Client: The target is the minor fimbrial subunit from Providencia, possibly just one domain of it: MTDLIKWQHHKKLALATLLFASTVQANLPESRVLPSAGTRATPGIVYVNIRGVVLAPPPCVINDGNLIDINFGEVMSTRIDGSAYKMPVNYNIKCEKMPSKAMKMSVEGNTADFDTQSLSTNIEGLGIAVMRNDSKLPVGQTINFTYPNAPQFSVVPVRDMSKTLTGGYFEAVATLLIDYQ

The starting minibinder is: MKLAEFEVKNKQGDLIGRIAVYDDGRVTMVVIANGRASKPFKLTVSMALLQLKPEQREEFLKAVSQ

Modelled complex:
């Protein structure tokens, strides 16, 4: 009784359900979804997902109020060199009757210990650099801009070369913070 | 209903968000900056752990296991 209830609650806590499902009788085809395969079957392959939260002042709305989710897909850890797997960050800003077109923005989030200018992930030794004009934009650094000409960014995985990255699911959370100057 | 709530603070001790755990297994976050708060958004357990300090993680894991 209690174990069945915990099992149903643990569906959202993949670790316990995954361990129990791997004990034979729960071996369904869909239990071999890419996350498990990437973690166990393919050393040196990582899956990187960035959840970008947007925060803008009234009357501005970023990305129609939607999150910015960036999925790098399969990333070979040995190819992470600060330029491979670079992806654009696509977003829009819509402001009606705004009090000023002079704006500023920053990317905020937890930083990696090995690279304090880059976003941390849930794995030591793997970070996400934000790029603008082929240069790193440090996490927390403010850029000025004039609406509607918003800055364009890219994101790219970076790694601590002194560490061996294991395969698995790597995640980051960041905030695109916009405000008036 | 909300089972637990956790403040997310930066290294300077400033409040930058809140994480909530619900009885249906949802984990949500709100980001707080410059006197504004985001809409709540879902997080995986892994993403939530990334935001929490080590001392918060035991209570968080207990809450999500209910």
């Amino acid at each position: 009784m209690t174990d069945l209830i915990k099992w149903q609650h643990h569906k959202k806590l993949a670790l316990a359900t995954l361990l129990f499902a791997s004990t034979v009788q729960a071996n369904l085809p869909e239990s071999r979804v890419l996350p498990s395969a990437g973690t166990r079957a393919t050393p040196g392959i990582v899956y990187v997902n960035i959840r970008g939260v947007v925060l803008a002042p009234p009357p501005c709305v970023i990305n129609d109020g939607n999150l910015i989710d960036i999925n790098f897909g399969e990333v070979m850890s040995t190819r992470i060199d600060g330029s491979a797997y670079k992806m654009p960050v696509n977003y829009n800003i819509k402001c009606e009757k705004m009090p000023s077109k002079a704006m500023k923005m920053s990317v905020e989030g937890n930083t990696a210990d090995f690279d304090t200018q880059s976003l941390s992930t849930n794995i030591e030794g793997l970070g996400i650099a934000v790029m603008r004009n082929d240069s790193k934009l440090p996490v927390g650094q403010t850029i000025n801009f004039t609406y509607p000409n918003a800055p364009q960014f890219s994101v790219v995985p970076v790694r601590d070369m002194s560490k061996t990255l294991t395969g698995g699911y790597f995640e980051a959370v960041a905030t695109l913070l916009i405000d008036y100057q | 209903m909300k089972l637990a709530e956790f403040e997310v603070k930066n290294k300077q001790g400033d409040l930058i968000g809140r994480i909530a755990v619900y009885d249906d297994g949802r984990v949500t976050m709100v980001v707080i900056a410059n006197g504004r708060a985001s809409k709540p958004f879902k997080l995986t357990v892994s993403m939530a752990l990334l935001q929490l300090k080590p001392e918060q993680r035991e209570e968080f894991l207990k809450a999500v296991s209910q």

Consultant: Every structure and binding effect I describe is a computed prediction, not a laboratory measurement.

Client: Round 1 is F41Y+T44I. The binder's loop residue F41 rests on target R51, V53 and L67, and T44 hydrogen-bonds to target E171. Does this make a better or a worse binder?

Consultant: A far worse one, by prediction, with no reliable placement on the target. Isoleucine cannot keep threonine's side-chain hydrogen bond, but either mutation could be responsible.

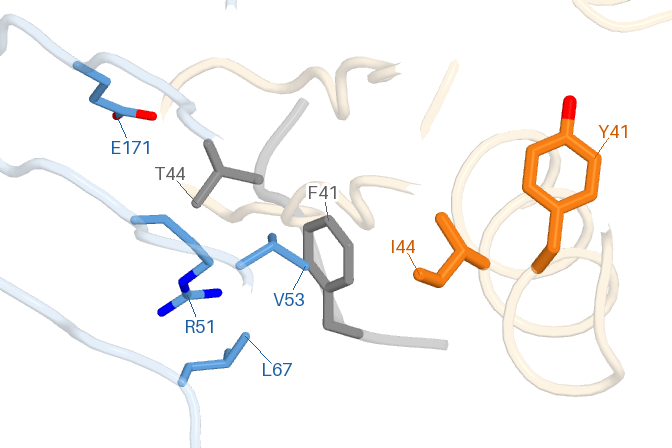
F41Y+T44I is overlaid on the earlier pose near target R51, V53, L67 and E171, with old side chains gray, new ones orange and target residues blue. Dashes in these pictures mark polar contacts in a single prediction; the text goes by what most predictions agree on, which may be fewer bonds.

Client: In the binder's loops, D23 has no consistent target contact and L43 only grazes target V173. Good or bad for binding: D23P+L43S?

Consultant: Bad, the prediction says, and the binding mode becomes uncertain. Such sparse contacts don't explain it; a rigid proline or a lost hydrophobic side chain might disturb the binder's own shape.

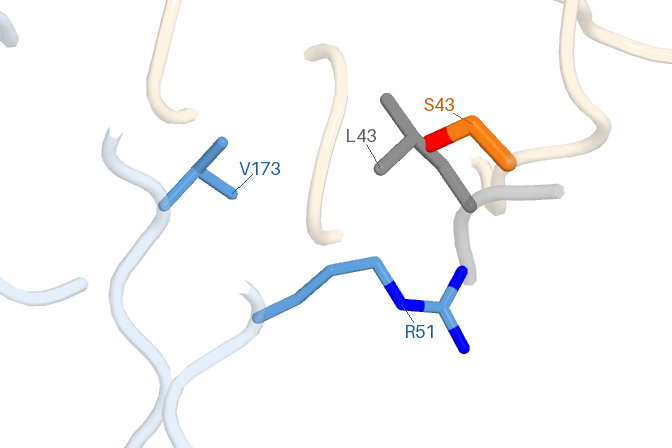
L43S is shown with target R51 and V173.

Client: Round 3 is S38G+L43V. Binder S38 brushes target V53 and L55, and L43 brushes V173. Would this variant be preferred over the baseline?

Consultant: No, the baseline is predicted to bind better, and the variant has no dependable pose. Both pairs that shrink L43 lose ground, so leucine may support its loop, though neither isolates it.

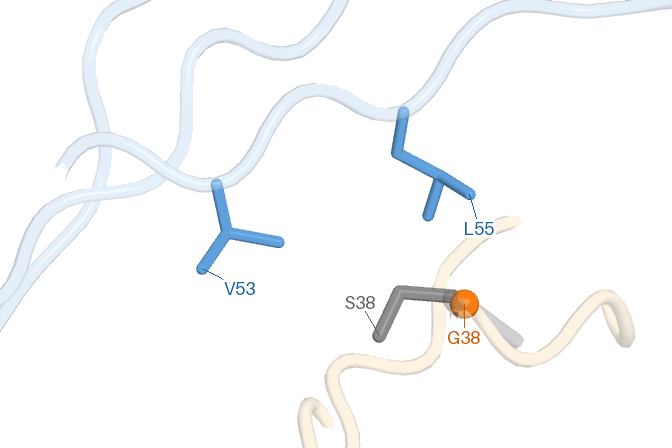
S38G is shown with target V53 and L55.

Client: The binder's loop residue N34 hydrogen-bonds to target D179. Could N34R boost binding?

Consultant: No, predicted binding drops sharply, and no clear pose emerges. Arginine should complement aspartate, so the surroundings may matter: binder R36 already forms a salt bridge with D179, and a second arginine could compete with it.

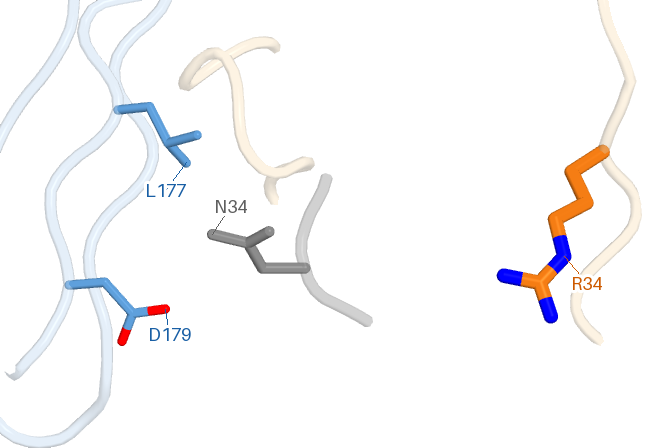
N34R is overlaid on the earlier pose beside target L177 and D179.

Client: Binder V31, on the third strand, packs against target V53 and T175, while S46, in the first helix, hydrogen-bonds to target N122. Does V31W+S46R damage the interface?

Consultant: Yes, predicted binding suffers, and the docking is uncertain. Tryptophan may be too bulky against the target's strands, though two mutations share the result.

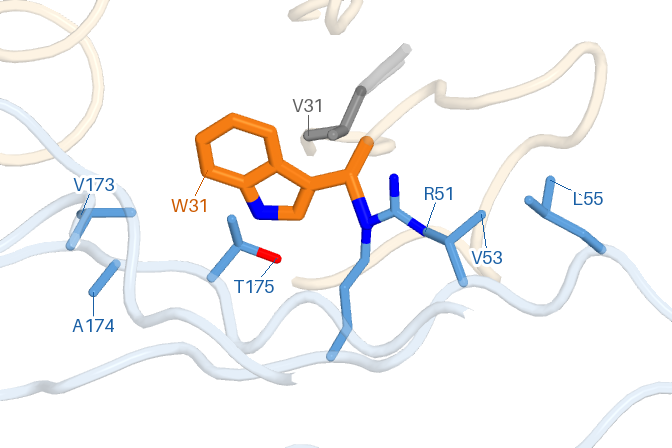
V31W is shown among target R51, V53, L55 and T175.

Client: Round 6 is F41Q, replacing the binder's ring against target R51, V53 and L67. A better or a worse binder?

Consultant: Neither; the prediction stays comparable, so the starting design remains the baseline. In a shifted pose, Q41 still meets V53 and L67 and hydrogen-bonds to the target's G65 backbone. That may offset the backbone bonds lost between binder R36 and target I178, and binder K42 and target R51.

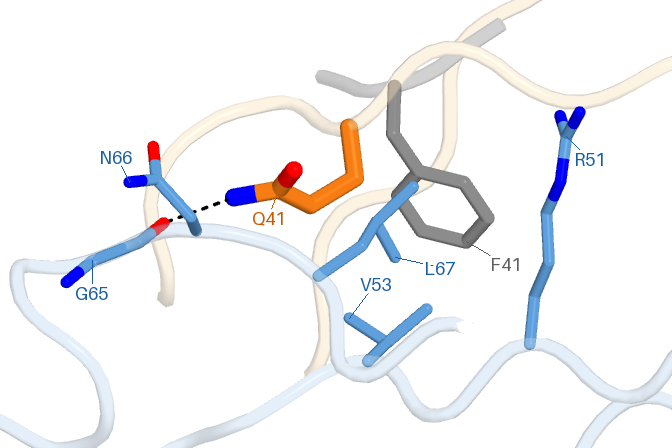
F41Q is shown with target R51, V53, G65 and L67.

Client: The binder's helix residue Q51 lies against target V173. Good or bad for binding: Q51F?

Consultant: Good, by prediction, and it becomes the baseline. F51 covers target V173 and A174, and its backbone hydrogen-bonds to target N110. The ring probably buries this nonpolar patch better than glutamine does. As the pose shifts, binder L50 gains packing on target N122 and E171 and binder K11 bonds to the target's V139 backbone, while some contacts go, including binder T44's bond to E171.

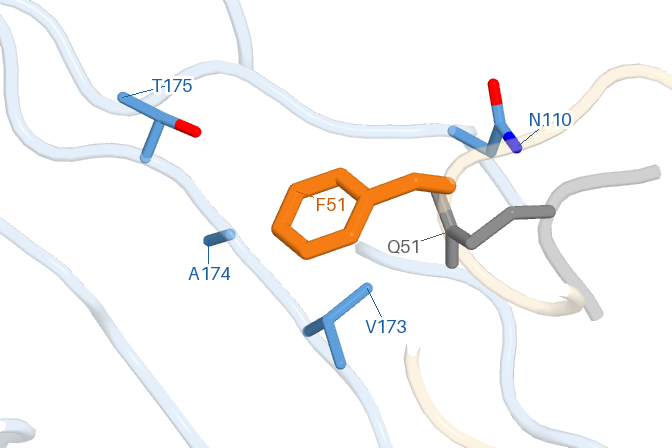
Q51F is shown with target N110, V173, A174 and T175.

Client: Binder R36 now lies on target L55 and P57, and F41 on target V53. Would R36Y+F41D be preferred over this baseline?

Consultant: No, the baseline is expected to bind far better; the variant cannot be placed with confidence. I suspect the cost of putting a charged aspartate against valine, but the pair doesn't isolate that.

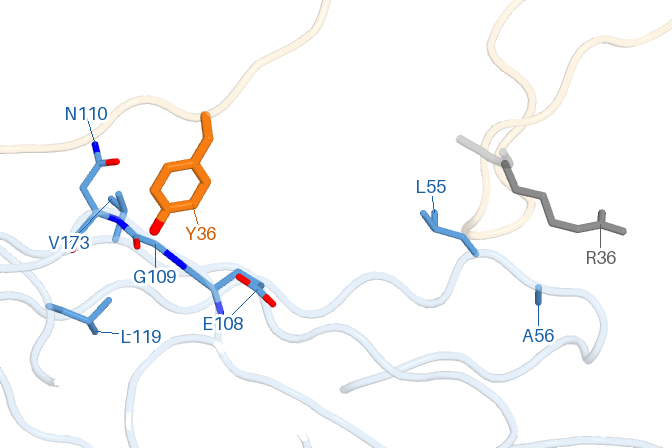
R36Y is overlaid on the earlier pose, with target residues including L55 and A56.

Client: Binder S46 now hydrogen-bonds to target E171, and the binder's loop residue K53 to target N110. Could S46R+K53Q boost binding?

Consultant: No, predicted binding stays level, and neither is kept. R46 forms a salt bridge with E171 and Q53 retains the N110 bond, although binder K11 loses its bond to V139. These look like swaps of one polar contact for another. Since R46 is tolerated here, V31W becomes the likelier problem in round 5.

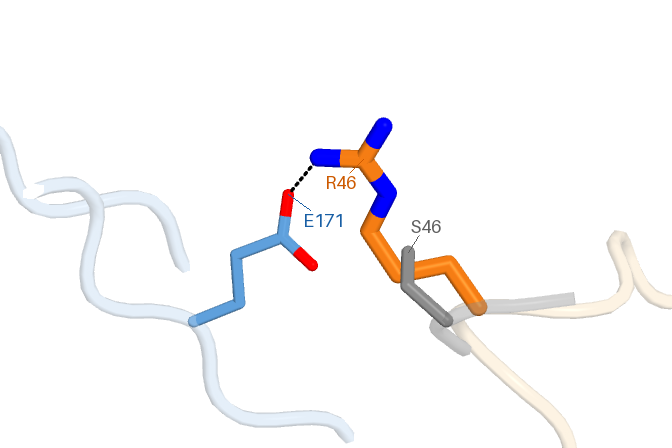
S46R is shown beside target E171.

Client: Binder V31 sits against target V53, L55 and T175. Does V31I damage the interface?

Consultant: No, predicted binding holds, but the baseline keeps valine. The pose moves so that I31 meets target R51 and G52, while binder F41 leaves V53 and binder M47 leaves R51. The extra carbon seems to rearrange the packing without improving it.

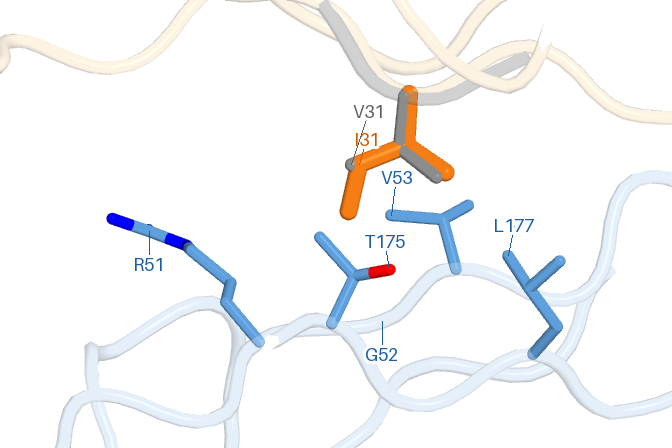
V31I is shown with the old binder overlaid on the new pose, near target R51, G52, V53 and T175.

Client: Round 11 is K11A+S38H. Binder K11 hydrogen-bonds to the target's V139 backbone, and S38 skims target L55. A better or a worse binder?

Consultant: A far worse one, as modelled. A11 has no lasting contact, H38 presses on L55, and the pose shifts. Round 9 lost the V139 bond without an overall penalty, so that alone seems insufficient; histidine's bulk may contribute.

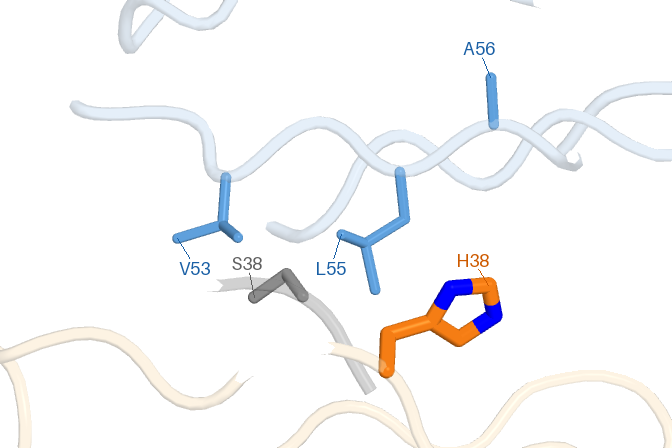
S38H is shown with target V53, L55 and A56.

Client: Binder N34 hydrogen-bonds to target D179, and R36 lies along target L55 and P57. Good or bad for binding: N34R+R36Y?

Consultant: Good, the prediction says, and both join the baseline. In a shifted pose, R34 forms a salt bridge with D179, while Y36 spreads over target L55, A56, P57 and P58 and also hydrogen-bonds to D179. Aromatic rings suit proline-rich surfaces, and removing R36 may free R34 from competition. That would fit round 4, though F51 has also arrived since then.

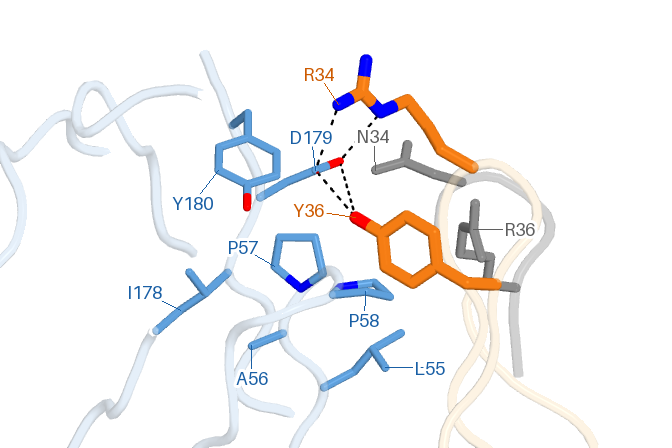
N34R+R36Y is shown with target L55, A56, P57, P58 and D179.

Client: Round 13 is A33Y+F41Y. The binder's loop residue A33 hardly reaches target L55, and F41 contacts target V53, V54 and L67. Would this variant be preferred?

Consultant: Yes, it is predicted to bind better and becomes the baseline. Y33 packs against target L177 and D179, while binder I16 loses touch with L177. Y41 keeps V53 and L67 and hydrogen-bonds to the target backbone at V54 and G65. Either tyrosine could supply the gain. Round 1's loss may therefore reflect T44I or the earlier binder's different pose.

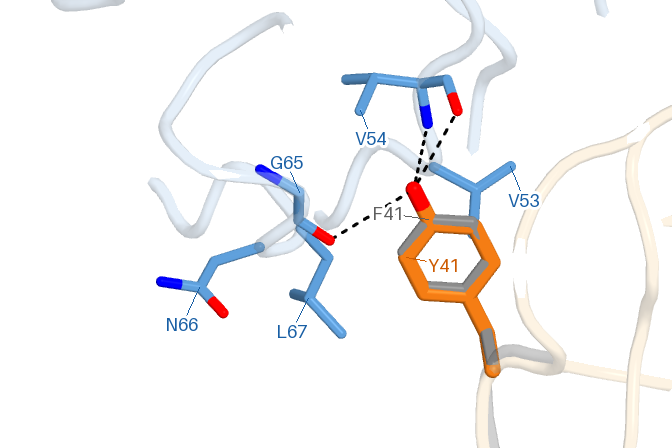
F41Y is shown with target V53, V54, G65 and L67.

Client: Binder V31 contacts target V53, L55 and T175, and Y33 contacts target L177 and D179. Could V31Y+Y33F boost binding?

Consultant: No, predicted binding falls steeply. F33 keeps those contacts and adds L55, but Y31 loses T175 and the pose shifts. Binder I16, M29 and K39 lose their links to target E108, V53 and G65, respectively. As with tryptophan, a large ring at 31 may push the surfaces out of register, though I can't exclude the missing hydroxyl at 33.

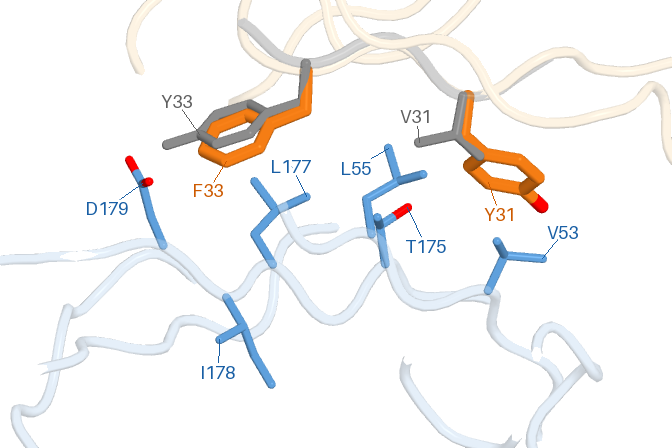
V31Y+Y33F is shown with the old binder overlaid on the new pose, near target V53, L55, T175, L177 and D179.

Client: Binder F51 covers target V53, V173 and A174, and both it and the loop residue L52 hydrogen-bond through their backbones to target N110. Does F51K+L52P damage the interface?

Consultant: Yes, predicted binding suffers badly, leaving no trustworthy pose. Lysine brings charge to a nonpolar patch, and proline lacks a backbone NH and constrains the chain. Either could be the cause.

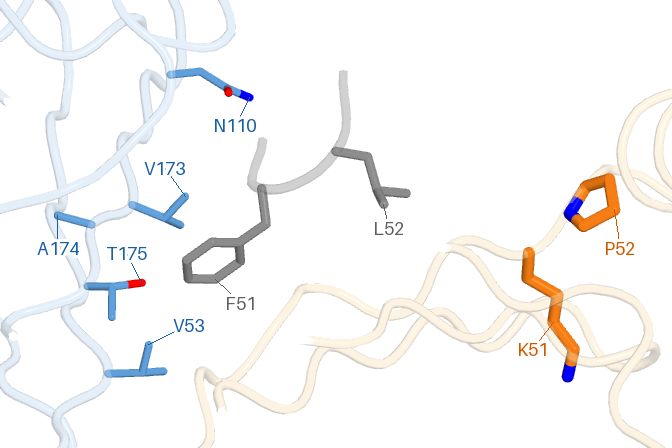
F51K+L52P is overlaid on the earlier pose near target V53, N110, V173 and A174.

Client: Which design is best overall?

Consultant: The round 13 design, carrying A33Y+N34R+R36Y+F41Y+Q51F. It has a confidently modelled interface and is predicted to bind far better than the start: MKLAEFEVKNKQGDLIGRIAVYDDGRVTMVVIYRGYASKPYKLTVSMALLFLKPEQREEFLKAVSQ

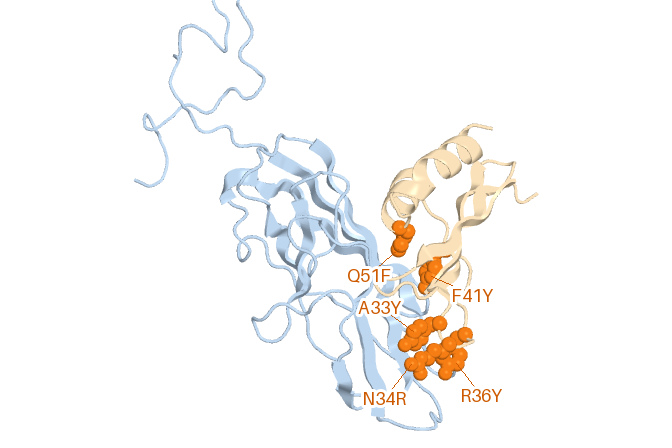
The final complex shows the target in pale blue, the binder in pale orange and the side chains changed from the start as orange spheres.

Client: What does this target want from a binder?

Consultant: The predictions favor covering its nonpolar strand surface, with polar contacts around the edges. Phenylalanine at binder 51, the only gain isolated to one mutation, sits over target V53, V173 and A174. M47 and L50 pack alongside, and the backbone of 50 to 52 bonds to target N110. Binder 31 favors a compact hydrophobic side chain, valine or isoleucine.

Around target D179, they favor binder R34 together with Y36, which also covers the target's prolines. Tyrosines at binder 33 and 41 are favored as a pair, one on target L177 and the other combining packing on V53 and L67 with bonds to the target backbone. Binder 46 and 53 tolerate other polar side chains.

They argue against R34 while R36 remains. Less certainly, since these came in pairs, avoid large rings at binder 31, aspartate at 41, lysine at 51, proline at 52, shrinking L43, and combining K11A with S38H.